User: What are the target and the starting design, and how do they fit together?

Target, a YolD-like family protein from Rummeliibacillus: MPLGFPKPKRVKKSAKHPDRDEFDLEELAMTLNEAMNTNKTYSFAIFIQDEPIVGKVTKMDPNTKLITIQRYGEIFKAHFLDILKVNSYEG

Starting nanobody, numbered sequentially along its chain: QVQLQESGGGLVQAGGSLRLSCAASGSTLSRYGMGWYRQAPGKQRELLASILNERRINYADSVKDRFTISRDNAKNTVYLQINSLKPEDTAVYYCNSFVLTPNLRPEDYWGQGTQVTVSS

The predicted pose of the binder on its target:
Amino acid sequence: MPLGFPKPKRVKKSAKHPDRDEFDLEELAMTLNEAMNTNKTYSFAIFIQDEPIVGKVTKMDPNTKLITIQRYGEIFKAHFLDILKVNSYEG
Amino acid sequence: QVQLQESGGGLVQAGGSLRLSCAASGSTLSRYGMGWYRQAPGKQRELLASILNERRINYADSVKDRFTISRDNAKNTVYLQINSLKPEDTAVYYCNSFVLTPNLRPEDYWGQGTQVTVSS
């Protein structure tokens, strides 16, 4: 990395989730269900977090809306609405 | 309760085609996301194709040239046309329906599966 370039400026994110319509949320839910049913590792962009979470979806809890993401024995729980993007992972 | 029934599997020679059907009872499929999966013995379940609505139809890279998912709302049925079949396509094929209700409660239903066997 050339030292002549400024570091990327971090912009503090709003405390508010981005606008997403019903179809966008249904698509997210279907993607998470497919991730769980295939037992594959994915990368998850999480609201307010700088780094994505990498792991497998192991549970979707309809009462709490928490999605369980697991990697190497580590367990993350994220609320469905905090998951902004799901990308395939080639690790 | 939604019940799904796959049909259309069977024995076919390599290079052949089958049309798999997934008929629903107990509810209309027009609001449901639908997926086709397969699983061969000793292997993990593989997503082949999915359809949510007109905005989202997806295929696995391994089958995108040969498989087509479609929906007939009048018959409450989803299809998977599987062409140019190879012995490695041998598996039990499952349909799955999924909807997230307005209260973020998933409804996930599976059929019993239909066997596809491709001979060389």

Expert: The nanobody lies along a target helix running through E26, E27, A29, M30, N33, E34 and N37, touching it with CDR2, CDR3 and framework residues. CDR3 also reaches the target's P62, K65, F80 and L81. All structures are computed, and each effect comes from comparing modelled interfaces, with nothing measured. Each candidate changes the parent sequence, the best binder so far, and replaces it only by doing better.

User: Take M to F at position 34 in CDR1, with N to D at position 103 in CDR3. M34 grazes target M30, and N103's backbone hydrogen-bonds to target K65. Does the pair favour binding?

Expert: It is predicted to, and both changes enter the parent sequence. F34 and D103 only brush those same partners, while binder N53 gains contact with target F23. Aspartate may suit the nearby lysine, but neither change can be credited alone.

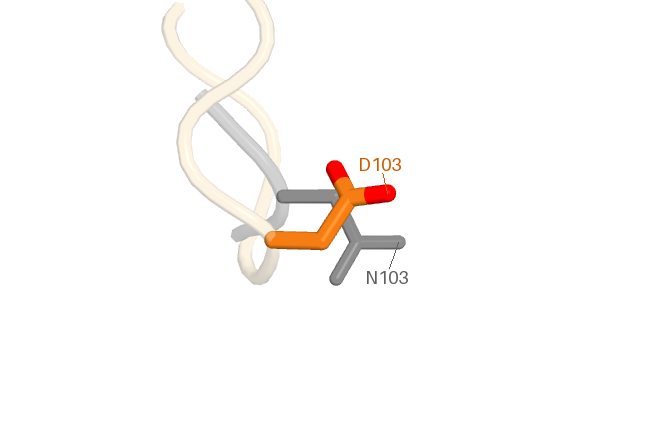
N to D at position 103, with no target residue close enough to draw; close-ups show old side chains gray, new ones orange and target residues blue. Each close-up shows one of several predicted models, with close polar atoms joined by dashes; the text goes by what most predictions agree on, which may be fewer bonds.

User: My colleague thinks P to L at position 102 weakens binding. This CDR3 proline has no steady target contact. Is that so?

Expert: Yes, predicted binding is weaker. Leucine finds no lasting partner either, and binder R105 loses a hydrogen bond to target N63. Proline may help shape the loop.

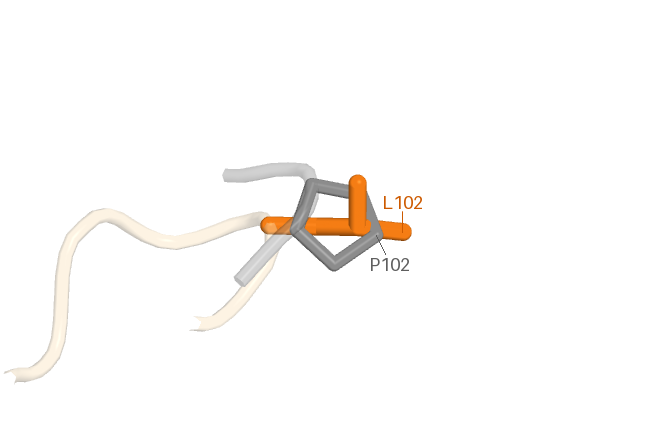
P to L at position 102, with no target residue nearby.

User: What would you anticipate from F to Y at position 98, where CDR3 rests on target A29, M30 and N33?

Expert: A large predicted decline, with no reliable placement of the binder. The added hydroxyl may be awkward on this largely nonpolar patch.

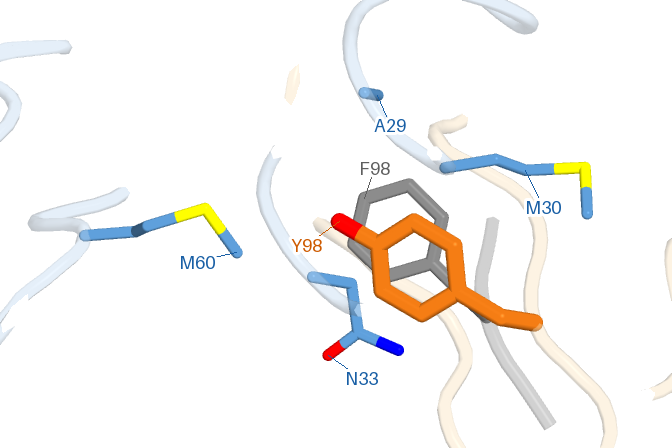
F to Y at position 98, with target A29, M30, N33 and M60.

User: CDR3's P106 lies against target M60 and P62. Does P to S at position 106 hurt or help?

Expert: It hurts in the prediction. Serine keeps no steady contact and the binder shifts, gaining bonds to target K40 but losing R31's salt bridge to target E22. Proline may steady the pose in this sequence.

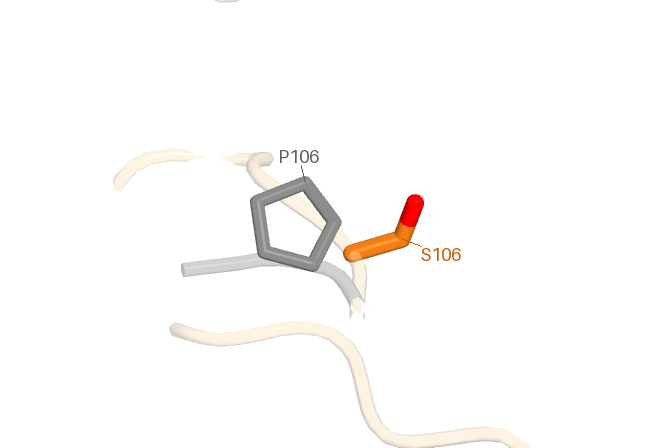
P to S at position 106, with the old binder laid onto the new pose.

User: CDR2's N58 has no lasting target contact. Does N to R at position 58 make a stronger partner?

Expert: No, a weaker one is predicted. Arginine forms salt bridges with target E27 and E34 and a hydrogen bond to T31, but binder R56 loses its bonds to T31 and E34. The arginines appear to compete.

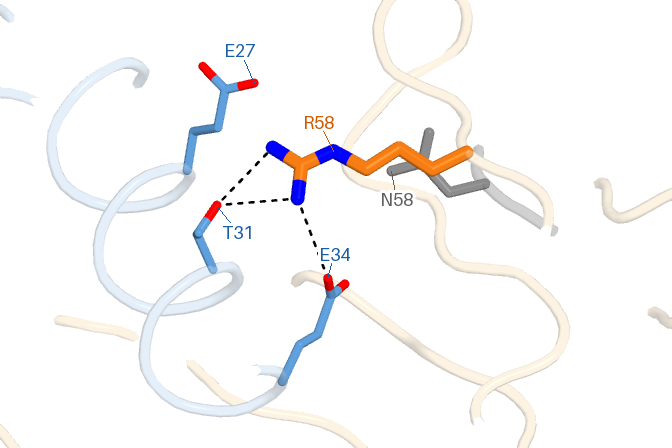
N to R at position 58, with target E27, T31 and E34.

User: Would N to S at position 53, with D to L at position 108, destabilise the complex? CDR2's N53 touches target F23, and CDR3's D108 skims target N33 and N37.

Expert: Yes, severely in the model, which finds no dependable pose. Serine may lose the F23 contact, and leucine cannot hydrogen-bond through its side chain to the asparagines. Either could be responsible.

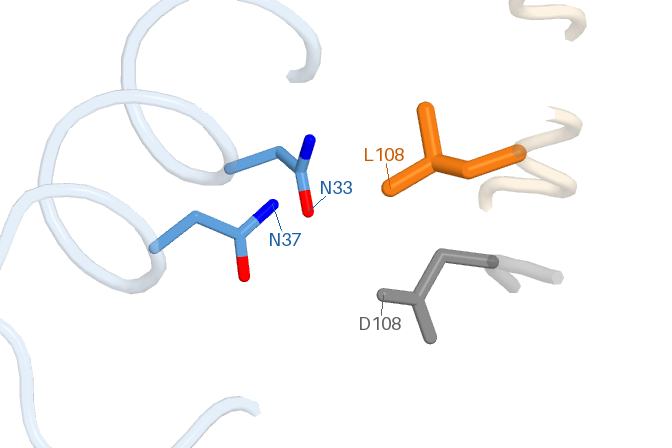
D to L at position 108, with target N33 and N37.

User: Does combining N to R at position 58 with F to Y at position 98 favour binding? N58 is free, and F98 covers target A29, M30 and N33.

Expert: It disfavours predicted binding. Y98 keeps those contacts, so tyrosine can fit. R58 takes target T31 and E34 from binder R56, which turns to target D24, again suggesting competition. Why this pair holds a pose when tyrosine alone does not is unclear.

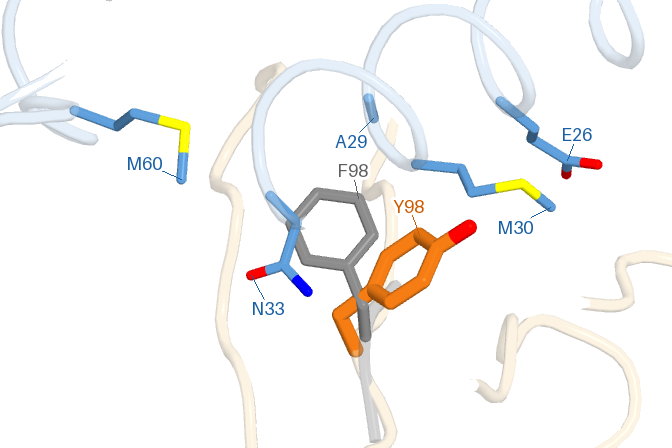
F to Y at position 98, with target E26, A29, M30, N33 and M60.

User: My colleague expects poorer binding from G to V at position 33 with L to P at position 100. CDR1's G33 grazes target M30, and CDR3's L100 contacts target L25, E26, A29 and F80. Do you agree?

Expert: Yes, the prediction is poorer. Valine settles against M30, but P100 only skims the helix, and binder P102 takes over L25 and F80. Losing leucine's reach may outweigh the gains, though the two effects are entangled.

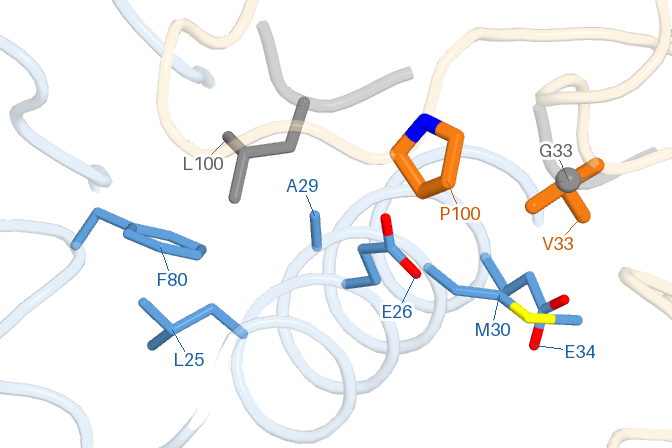
L to P at position 100 and G to V at position 33, with target L25, E26, A29, M30, E34 and F80.

User: CDR1's R31 forms salt bridges with target E22 and E26, and CDR2's S50 hydrogen-bonds to target E34. What do you anticipate from R to L at position 31 with S to N at position 50?

Expert: A steep predicted decline, leaving the pose uncertain. Leucine cannot pair with glutamates, and asparagine may crowd the serine's site; their shares are unknown.

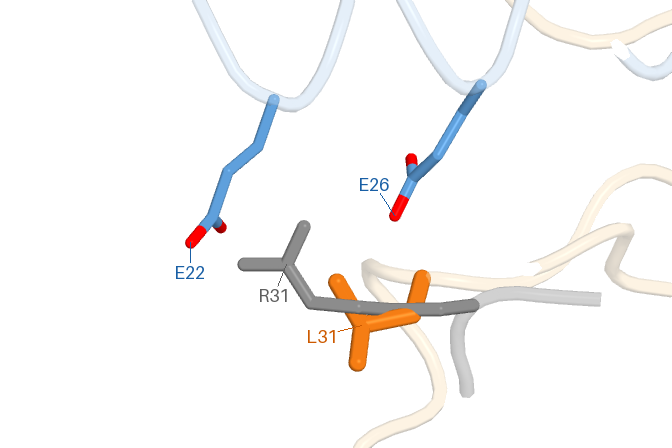
R to L at position 31, with target E22 and E26.

User: CDR3's L104 leans on target K65 and L81. Does L to T at position 104 hurt or help?

Expert: It hurts predicted binding greatly, and no convincing pose remains. Threonine is probably too short and polar to replace this hydrophobic contact.

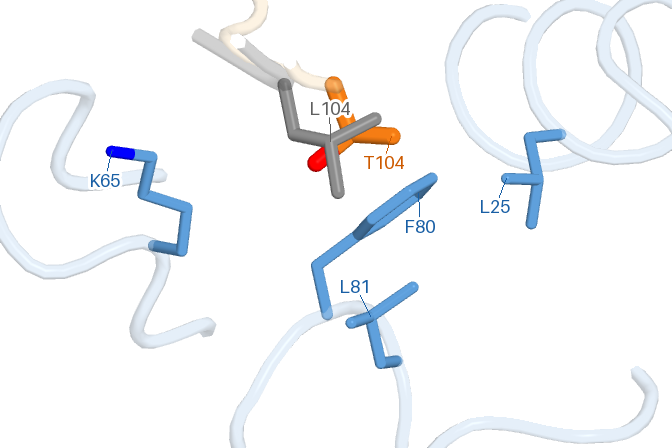
L to T at position 104, laid onto the earlier pose, with target L25, K65, F80 and L81.

User: D103 only brushes target K65. Does D to G at position 103 give a stronger partner?

Expert: No, a much weaker one is predicted, without a trustworthy pose. So faint a contact cannot explain that; glycine may make CDR3 too flexible.

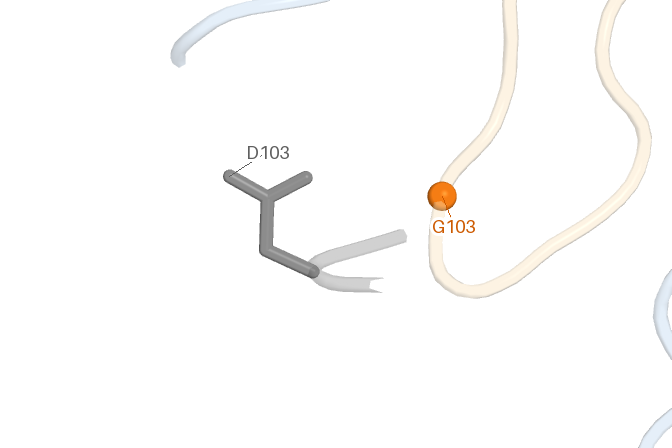
D to G at position 103, laid onto the earlier pose.

User: Would F to L at position 98, against target A29, M30 and N33, destabilise the complex?

Expert: No, it is predicted to stabilise it, and joins the parent sequence. Leucine retains these partners, and binder L104 gains target L25. A smaller nonpolar side chain may let the loop sit more snugly.

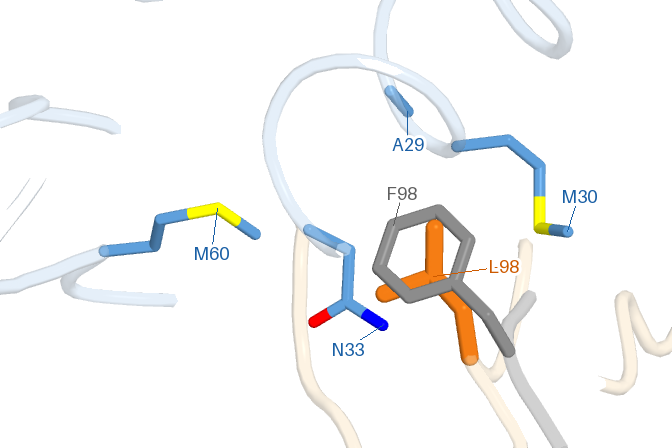
F to L at position 98, with target A29, M30, N33 and M60.

User: D108 now skims target N33, M36 and N37. Does D to N at position 108 favour binding?

Expert: It does in the prediction, and is carried forward. N108 hydrogen-bonds to target N33, while binder Y37 and N96 gain hydrogen bonds to target N37. An amide can donate as well as accept, which probably suits these asparagines.

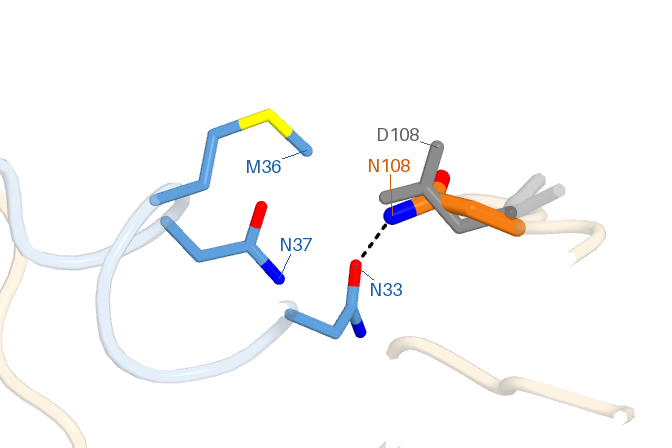
D to N at position 108, with target N33, M36 and N37.

User: N58 still lacks a steady partner. My colleague thinks N to R at position 58 weakens this parent sequence. Is that true?

Expert: No, predicted binding is comparable, so N58 stays. Arginine pairs with target E27, this time costing no other contacts, yet the salt bridge brings no evident benefit.

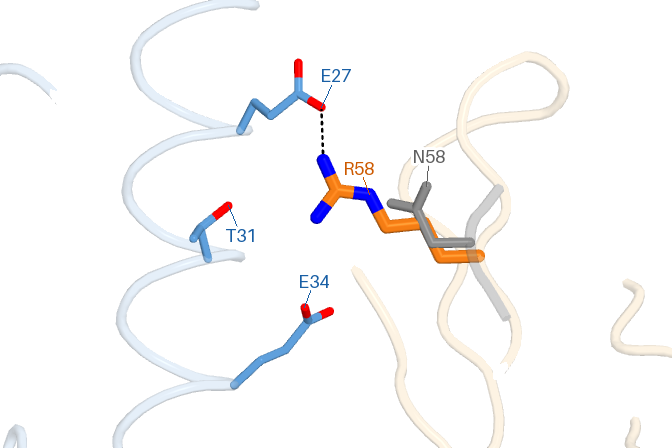
N to R at position 58, with target E27, T31 and E34.

User: What would you anticipate from L to P at position 100 alone? The leucine spans target L25, E26, A29 and F80.

Expert: A large predicted decline. Proline keeps only E26, binder L98 loses target A29, and binder L104 trades target L25 and L81 for K65 and F80. L100 seems to anchor its neighbours too.

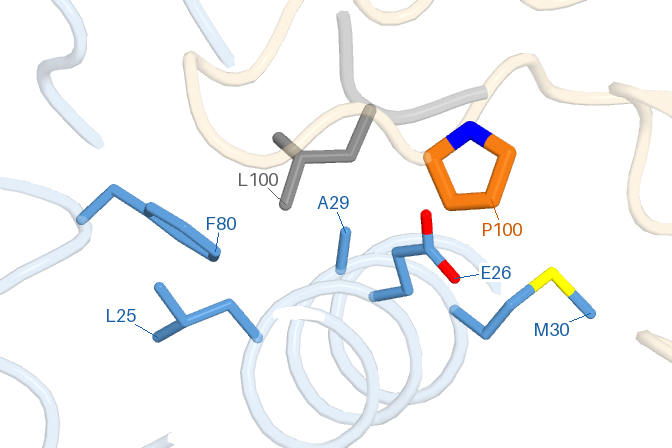
L to P at position 100, with target L25, E26, A29, M30 and F80.

User: P106 now rests on target M60 alone. Does P to S at position 106 hurt or help here?

Expert: It helps in the prediction, and enters the parent sequence. Serine lightly touches target A29, M60 and P62, while binder L104 exchanges target L25 for K65. These contacts hardly explain the reversal; perhaps L98 and N108 make proline's rigidity unnecessary.

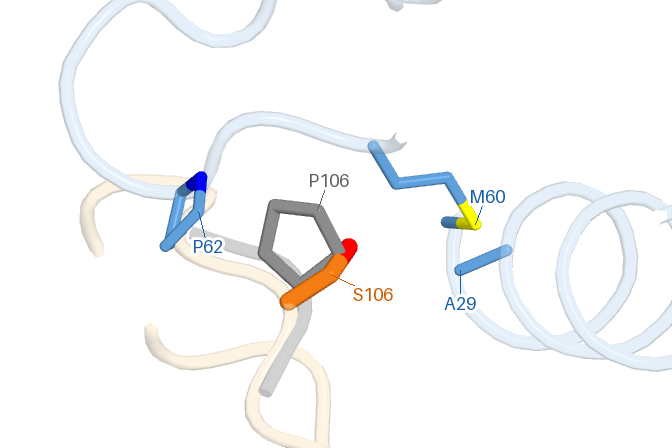
P to S at position 106, with target A29, M60 and P62.

User: CDR2's L52 lies on target E26 and E27, and D103 grazes target K65. Does L to P at position 52, with D to P at position 103, make a stronger partner?

Expert: No, the modelled partner is weaker. P52 meets target E27 and M30, P103 meets K65, and binder N53 gains hydrogen bonds. However, binder L100 loses target L25 and F80, and L104 loses target L81, which probably matters more.

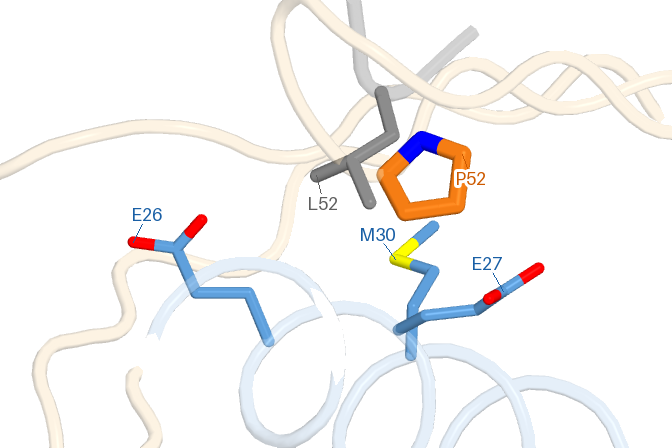
L to P at position 52, with target E26, E27 and M30.

User: Would L to V at position 100, with R to T at position 105, destabilise the complex? L100 spans target L25, E26, A29 and F80; CDR3's R105 touches target P62 and hydrogen-bonds to N63.

Expert: Yes, the predicted loss is large. Valine reaches only A29, and threonine just grazes P62. Both are probably too short, though their effects cannot be separated.

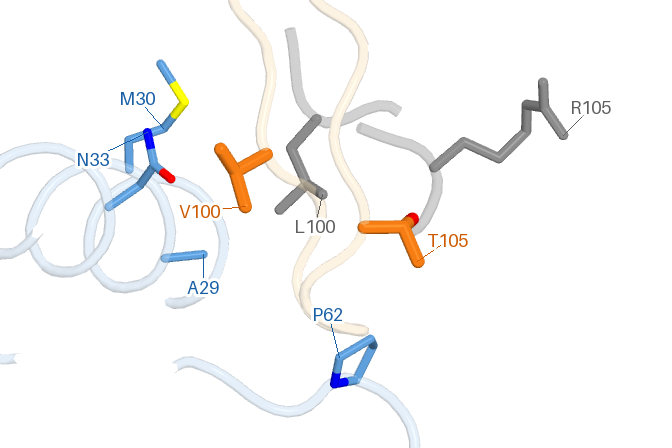
L to V at position 100 and R to T at position 105, with the old binder laid onto the new pose and target A29, M30, N33 and P62.

User: Which design is best overall?

Expert: The one carrying F34, L98, D103, S106 and N108. Its modelled interface is confident, and its predicted binding is far better than the starting design's.

Its sequence: QVQLQESGGGLVQAGGSLRLSCAASGSTLSRYGFGWYRQAPGKQRELLASILNERRINYADSVKDRFTISRDNAKNTVYLQINSLKPEDTAVYYCNSLVLTPDLRSENYWGQGTQVTVSS

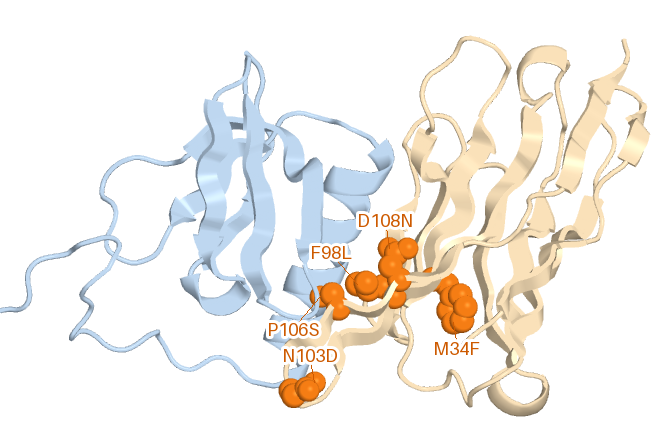
The final complex, with the target pale blue, the binder pale orange and the changed side chains as orange spheres.

User: What does this target want from a binder?

Expert: The predictions favor CDR3 leucines: L98 on target A29 and M30, L100 reaching target L25 and F80, and L104 against target K65 and L81. Around them, they favor amides at binder 96 and 108 for target N33, with framework Y37, R45 and W110 meeting target N37. The best model also keeps R31 for target E22 and E26, S50 for target E34, L52 and R56 beside target E27, and R105 for target N63.

They disfavor tyrosine at binder 98, shorter side chains at 100 or 104, leucine at 102 and glycine at 103. Arginine at 58 adds salt bridges without predicted gain, and serine at 106 is favored only in the sequence already carrying L98 and N108.